# A minibinder against the flavohemoprotein globin domain, swap by swap

The starting design was a 66-residue minibinder with two helices, set against the globin domain of Saccharomyces cerevisiae flavohemoprotein. Nothing here was measured; every structure and outcome was computed.

Target sequence: MLAEKTRSIIKATVPVLEQQGTVITRTFYKNMLTEHTELLNIFNRTNQKVGAQPNALATTVLAAAKNIDDLSVLMDHVKQIGHKHRALQIKPEHYPIVGEYLLKAIKEVLGDAATPEIINAWGEAYQAIADIFITVEK

Starting binder: MKYTEEEIDEILDEFMEDFDEVLKEVFKELKRRGASGEERLLMYILIIIMYFPDLLQYLNERKEKQ

Predicted starting complex, target first:
């Protein structure tokens, strides 16, 4: 659960997320993959068919959004994805790298608007989700 | 496997079109439900974590075809 001050800061940044989320995401993926090329080797040949259902992920993500306030439904979705992550050999140490580059991307896109308070609030939100995945993927 | 920066850019341009469509639909649904700001950010983070393996697999499959 995020603190009230953190939630207030996050609320103020939602318009930027909604307007530039795709730009933030592209920046994040590009920088992370070019600087951490070892992530490009996260691949399990036995499980190549795991990604053979391209519409299943979009459906899962939309279902999660439709049930954002129902923890049991959200946890079922996270557990399902956790199976895929384990099959792909995603490990706990990868989550700090993802977090680092997400926050760098926010800084890059926001420029001078990226206050320490905003960066810290987004970092708390990221860690809350990352901790759930790390726990499920054990 | 080695990827040139140009190969990464090309794949990201293609992948991000699908991602953008999903993100727009998710935010539309969250608005319809009256989701809080923190719920919207948490959902965004969930999406990027869930889509990351698909991006890696897509990159790897393209490289194997070369």
């Amino acid at each position: 659960m995020l603190a009230e001050k953190t939630r207030s800061i996050i609320k103020a940044t939602v318009p930027v997320l909604e307007q530039q989320g795709t730009v933030i995401t592209r920046t994040f993926y590009k920088n992370m993959l070019t600087e951490h090329t070892e992530l490009l080797n996260i691949f399990n040949r036995t499980n190549q068919k795991v990604g053979a259902q391209p519409n299943a992920l979009a459906t899962t993500v939309l279902a999660a959004a439709k049930n954002i306030d129902d923890l049991s439904v959200l946890m079922d979705h996270v557990k399902q994805i956790g199976h895929k992550h384990r099959a792909l050999q995603i490990k706990p140490e990868h989550y700090p790298i993802v977090g680092e580059y997400l926050l760098k991307a926010i800084k890059e896109v926001l420029g001078d608007a990226a206050t320490p308070e905003i960066i810290n609030a987004w970092g708390e939100a990221y860690q809350a989700i990352a901790d759930i995945f790390i726990t499920v993927e054990k | 496997m080695k990827y040139t920066e140009e190969e990464i850019d090309e794949i990201l341009d293609e992948f991000m079109e699908d991602f953008d469509e999903v993100l727009k639909e998710v935010f539309k649904e969250l608005k319809r439900r009256g989701a809080s700001g923190e719920e919207r950010l948490l959902m965004y983070i969930l999406i990027i974590i869930m889509y990351f393996p698909d991006l890696l697999q897509y990159l790897n499959e393209r490289k194997e075809k070369q």

The binder's first helix ran past target T22, R26 and K30, pairing acidic side chains with the two basic ones. Its second helix laid a hydrophobic stretch, L41 to F52, among target residues including L17, Y29, L57, V61, W122 and F133. Each design below was made from, and compared with, the best so far, called the parent. All swaps were in the binder.

## F27G and N60L

This variant probably lost predicted affinity. Glycine gave up the ring's contacts with target L17 and E18, while leucine at 60 reached target N44 and Q48. Lost packing and glycine's poor helix propensity were plausible causes, but neither swap was isolated.

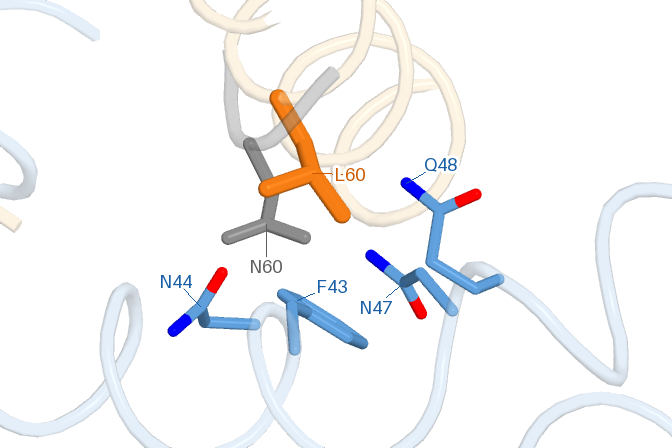
N60L near target F43, N44 and Q48, with the old side chain gray, the new one orange and target residues blue. Each close-up shows one of several predicted models, with close polar atoms joined by dashes; the text counts only contacts that most of the models share.

## D9E

D9E left the modelled complex about as stable as before. Glutamate, one carbon longer, kept both salt bridges to target R26 and K30, suggesting that these flexible partners accommodated either length.

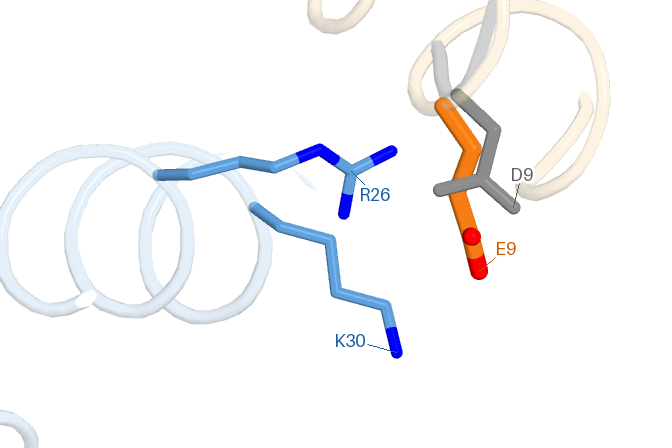
D9E beside target R26 and K30.

## M1P and Y3F

These swaps slightly strengthened predicted binding, and the design became the parent. Position 1 only grazed the target before and after, and phenylalanine rested against target L40 as tyrosine had. Binder I8 gained contacts with target L33 and T34, but the swapped residues themselves offered no clear explanation.

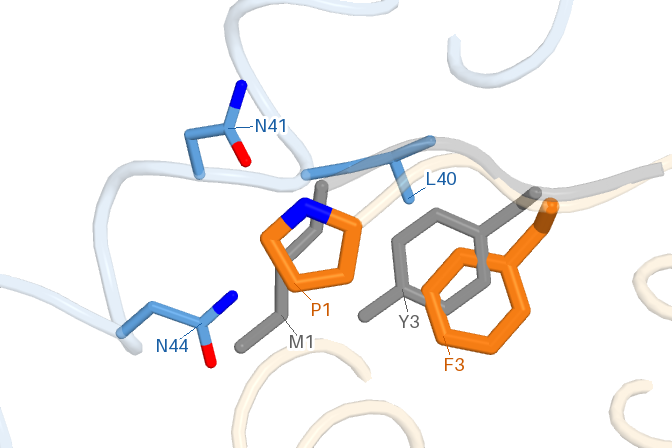
M1P and Y3F with target L40, N41 and N44.

## D9E and R40Y

This pair was expected to leave binding as it was, and was not kept. Position 9 again held its salt bridges. Tyrosine at 40 exchanged a salt bridge with target E18 for contact with target V14, possibly an even trade.

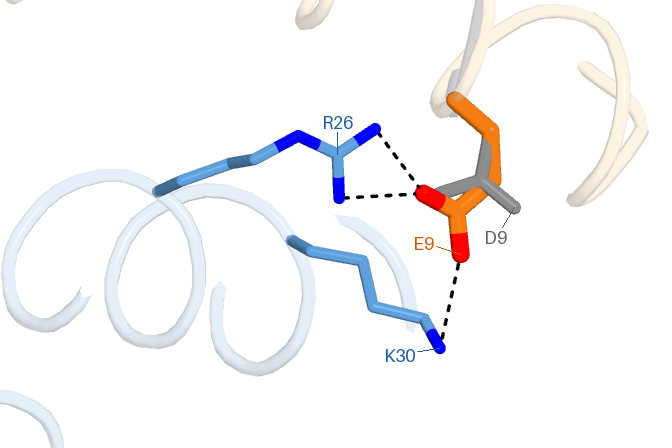
D9E with target R26 and K30.

## D54S

The D54S variant kept its predicted affinity without displacing the parent. Serine lost the salt bridge to target K84 and only brushed target L57, so that charge pair apparently contributed little.

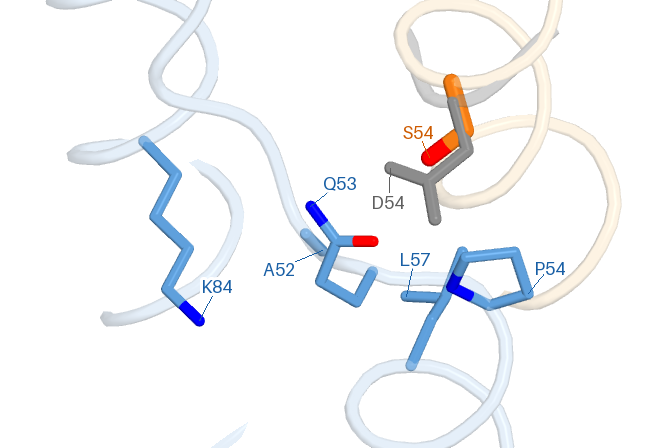
D54S near target A52, L57 and K84.

## M50L

M50L stabilized the modelled complex and was carried forward. In the second helix, methionine had touched target L57, T60, V61 and I81; leucine retained only L57 and I81. Its shorter, less flexible side chain may have fitted this hydrophobic site at a lower cost in conformational freedom.

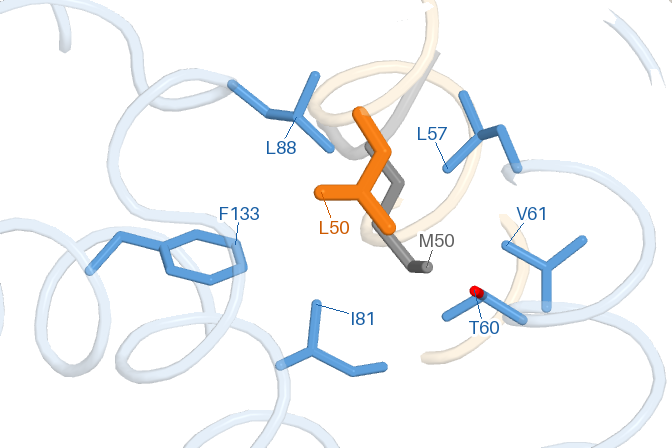
M50L among target L57, T60, V61 and I81.

## P1M and R40Y

These swaps left predicted binding about level, so the parent stayed. Methionine at the binder's tip found no lasting partner. Tyrosine lay against target V14 and E18, perhaps compensating for arginine's lost salt bridge.

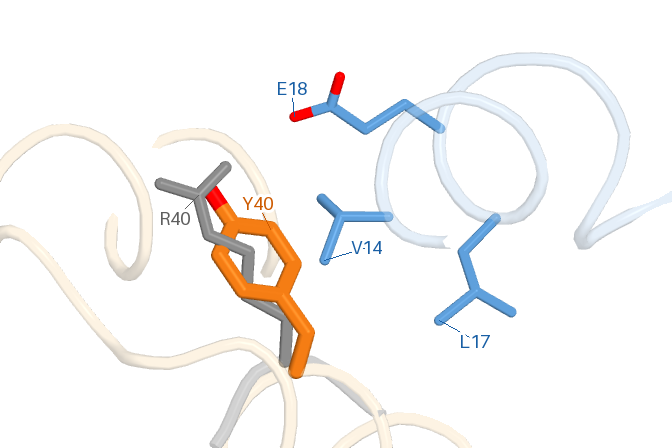
R40Y beside target V14, L17 and E18.

## E29T and E39L

This pair was expected to make little difference to binding and was set aside. Threonine stayed against target A65 and K66. Leucine kept contact with target I68, L71 and L74 but lost a hydrogen bond to the L71 backbone. Neither acidic group appeared essential.

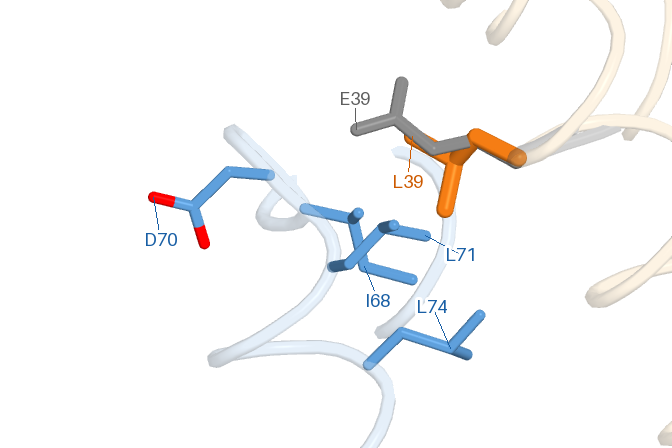
E39L with target I68, D70, L71 and L74.

## Y44F

The Y44F variant lost predicted affinity. Phenylalanine still sat against target L17, G21 and W122, but without the hydroxyl it could not hydrogen-bond to target T25 or the G21 backbone. Because this swap stood alone, it gave good grounds to infer that those bonds mattered within the otherwise greasy stretch.

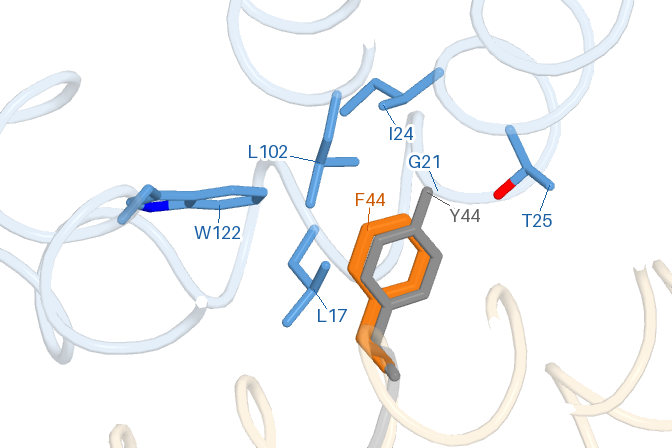
Y44F among target L17, G21, T25 and W122.

## Y44F and L56I

Together these destabilized the modelled complex. The same hydrogen bonds disappeared at 44, while isoleucine at 56 preserved leucine's contacts with target L40 and F43. Y44F, already unfavorable alone, was the likely cause.

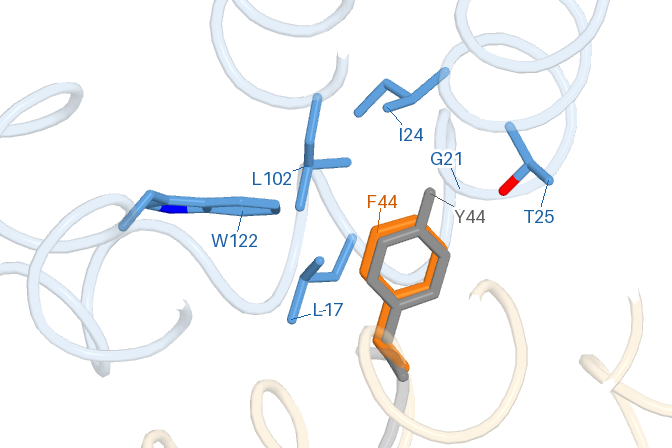
Y44F with target G21, I24, T25 and W122.

## L56A

L56A left predicted binding essentially unchanged and was not adopted. Alanine still reached target L40 but no longer F43, suggesting that bulk was dispensable this far along the second helix.

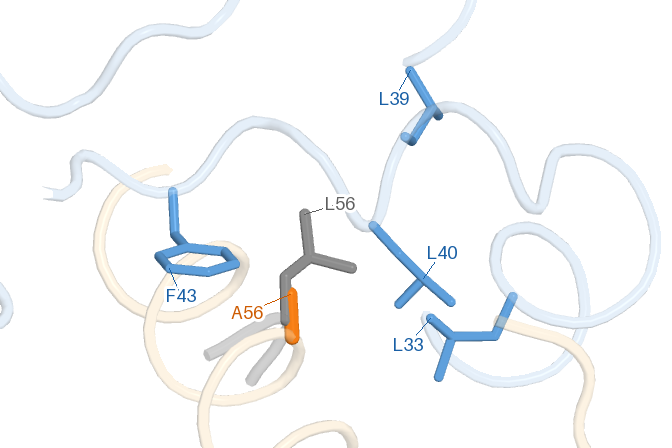
L56A near target L40 and F43.

## D20N and L41A

These swaps were expected to weaken binding. Asparagine preserved the hydrogen bond to target T22, whereas alanine withdrew from target I10, L17 and A125, keeping only W122. An underfilled hydrophobic pocket was the likelier explanation, although the lost charge at 20 could not be excluded.

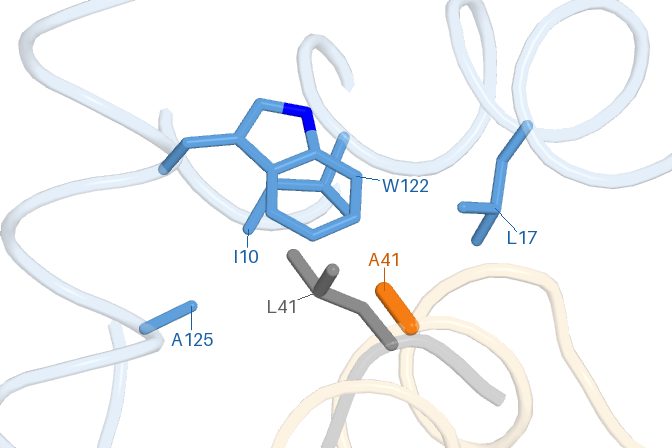
L41A among target I10, L17, W122 and A125.

## L50Y

The L50Y variant gave up predicted affinity. Tyrosine retained target L57 and I81, added T60 and V61, and even hydrogen-bonded to T60, so the contacts alone did not explain the loss. With methionine also trailing leucine, the site seemed to prefer a compact nonpolar side chain over one that reached more neighbors.

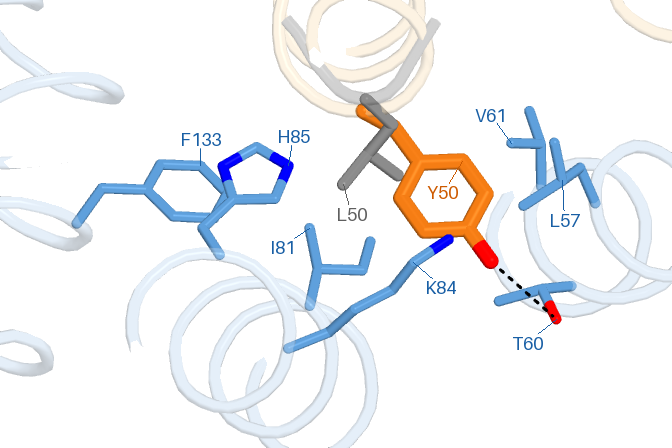
L50Y with target L57, T60, V61 and I81.

## E39M and R40Y

The modelled complex was about as stable with this pair, and the parent remained. Methionine kept glutamate's neighbors, though not its hydrogen bond to the target L71 backbone. Tyrosine again replaced a salt bridge with contacts to target V14 and E18.

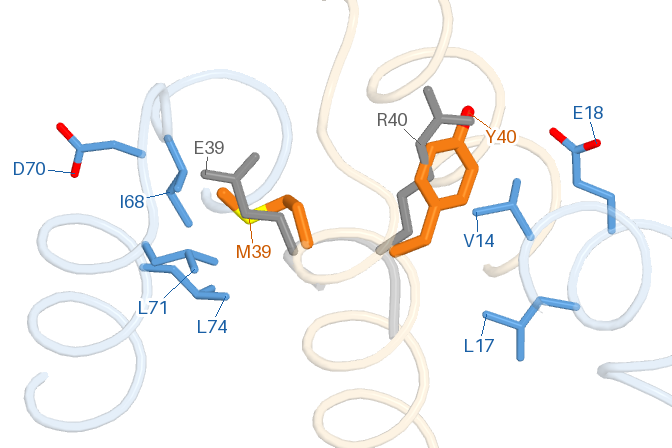
E39M and R40Y near target V14, E18, I68 and L71.

## V26Y and M43A

These swaps greatly weakened predicted binding. Tyrosine kept valine's contact with target L62 and added a hydrogen bond to the target V61 backbone. Alanine lost methionine's hold on target V61 and A64, touching A65 instead. Crowding at 26, a cavity at 43, or both could have been responsible.

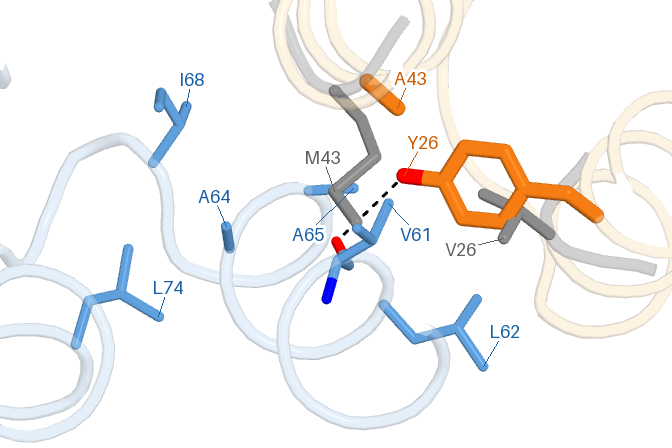
V26Y and M43A beside target V61, L62, A64 and A65.

## E5Y

E5Y was expected to leave binding much the same and was not retained. Early in the first helix, tyrosine traded a salt bridge with target K30 for contact with target T34. Binder D9 also paired with that lysine, which may have softened the loss.

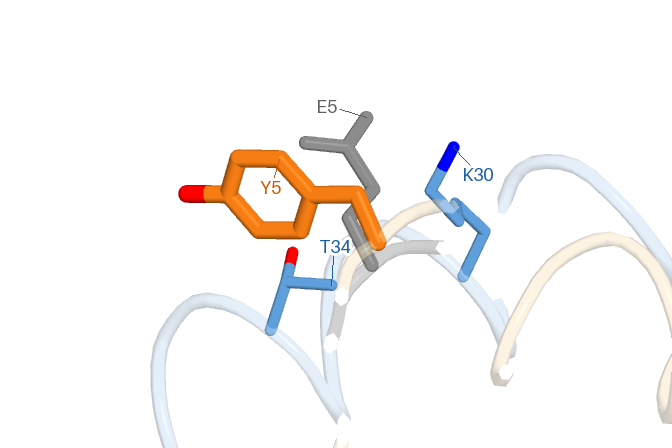
E5Y with target K30 and T34.

## F15W and K31R

This variant gained a little predicted affinity and became the parent. Tryptophan settled against target Y29, which phenylalanine had only skimmed. Arginine formed a salt bridge with target E18, where lysine had lacked a stable partner. Either first-helix swap could have supplied the gain.

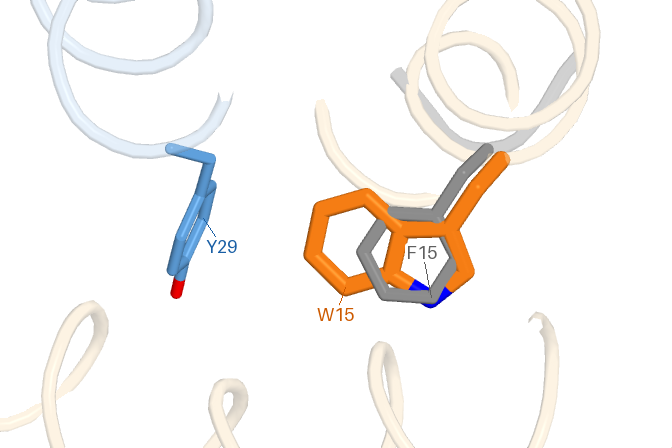
F15W beside target Y29.

## L42F and F52L

This pair destabilized the modelled complex. Phenylalanine at 42 kept target I129 but exchanged A125 for I68 and L74. Leucine at 52 held target M32 while losing Y29, L39 and V98. Removing that well-surrounded ring was a plausible cost, though added bulk at 42 might also have hurt.

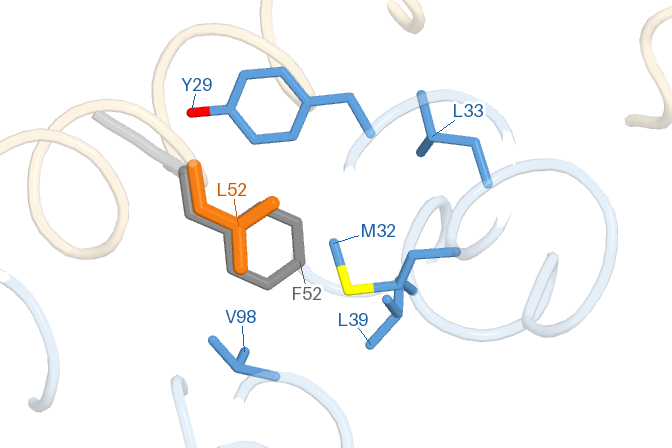
F52L among target Y29, M32, L39 and V98.

## R40Y and N60Y

These swaps weakened predicted binding. Tyrosine at 40 touched target V14 and replaced the salt bridge to E18 with a hydrogen bond. Tyrosine at 60 engaged target F43 and the L40 backbone, where asparagine had made only glancing contact. Earlier designs containing R40Y had been neutral, casting suspicion on N60Y, but the parent had since changed and the contacts gave no clear cause.

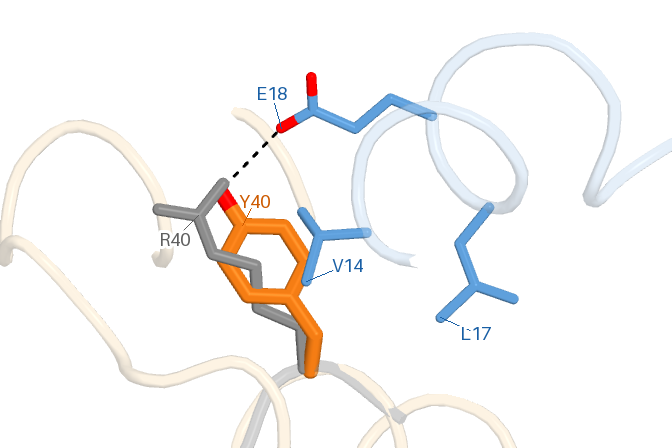
R40Y with target V14, L17 and E18.

## The final design and what the target wanted

The best design carried M1P, Y3F, F15W, K31R and M50L. Its predicted binding was far better than the starting design's, and its interface was modelled with confidence.

Final binder: PKFTEEEIDEILDEWMEDFDEVLKEVFKELRRRGASGEERLLMYILIIILYFPDLLQYLNERKEKQ

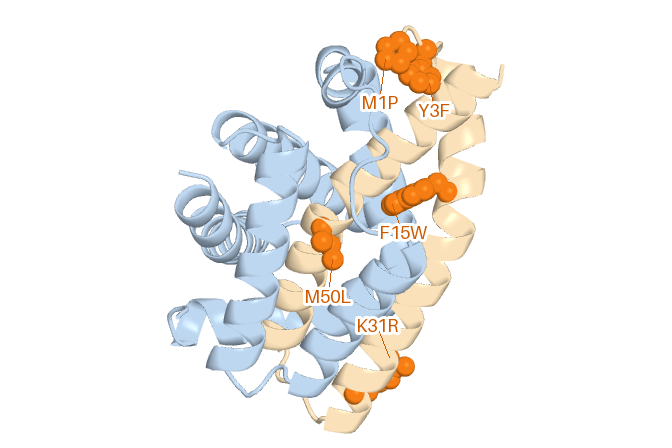
The final complex, with the target pale blue, the binder pale orange and side chains that differ from the start as orange spheres.

The predictions favored a closely fitted hydrophobic second helix. The clearest evidence supported a compact leucine at binder position 50, against target L57 and I81, and a tyrosine at 44 whose hydroxyl could reach target T25. Paired swaps suggested, less firmly, keeping substantial nonpolar side chains at binder 41 and 43 and an aromatic ring at 52.

Along the first helix, the favored design kept acidic residues facing target R26 and K30, and combined tryptophan at 15, against target Y29, with arginine at 31, opposite target E18. Binder positions 5, 29, 39, 54 and 56 tolerated the alternatives tried in otherwise neutral designs.

The predictions argued against removing the hydroxyl at binder 44 or placing tyrosine at 50. With the caution due to paired swaps, they also disfavored glycine at 27, alanine at 41 or 43, and larger side chains at 26, 42 or 60.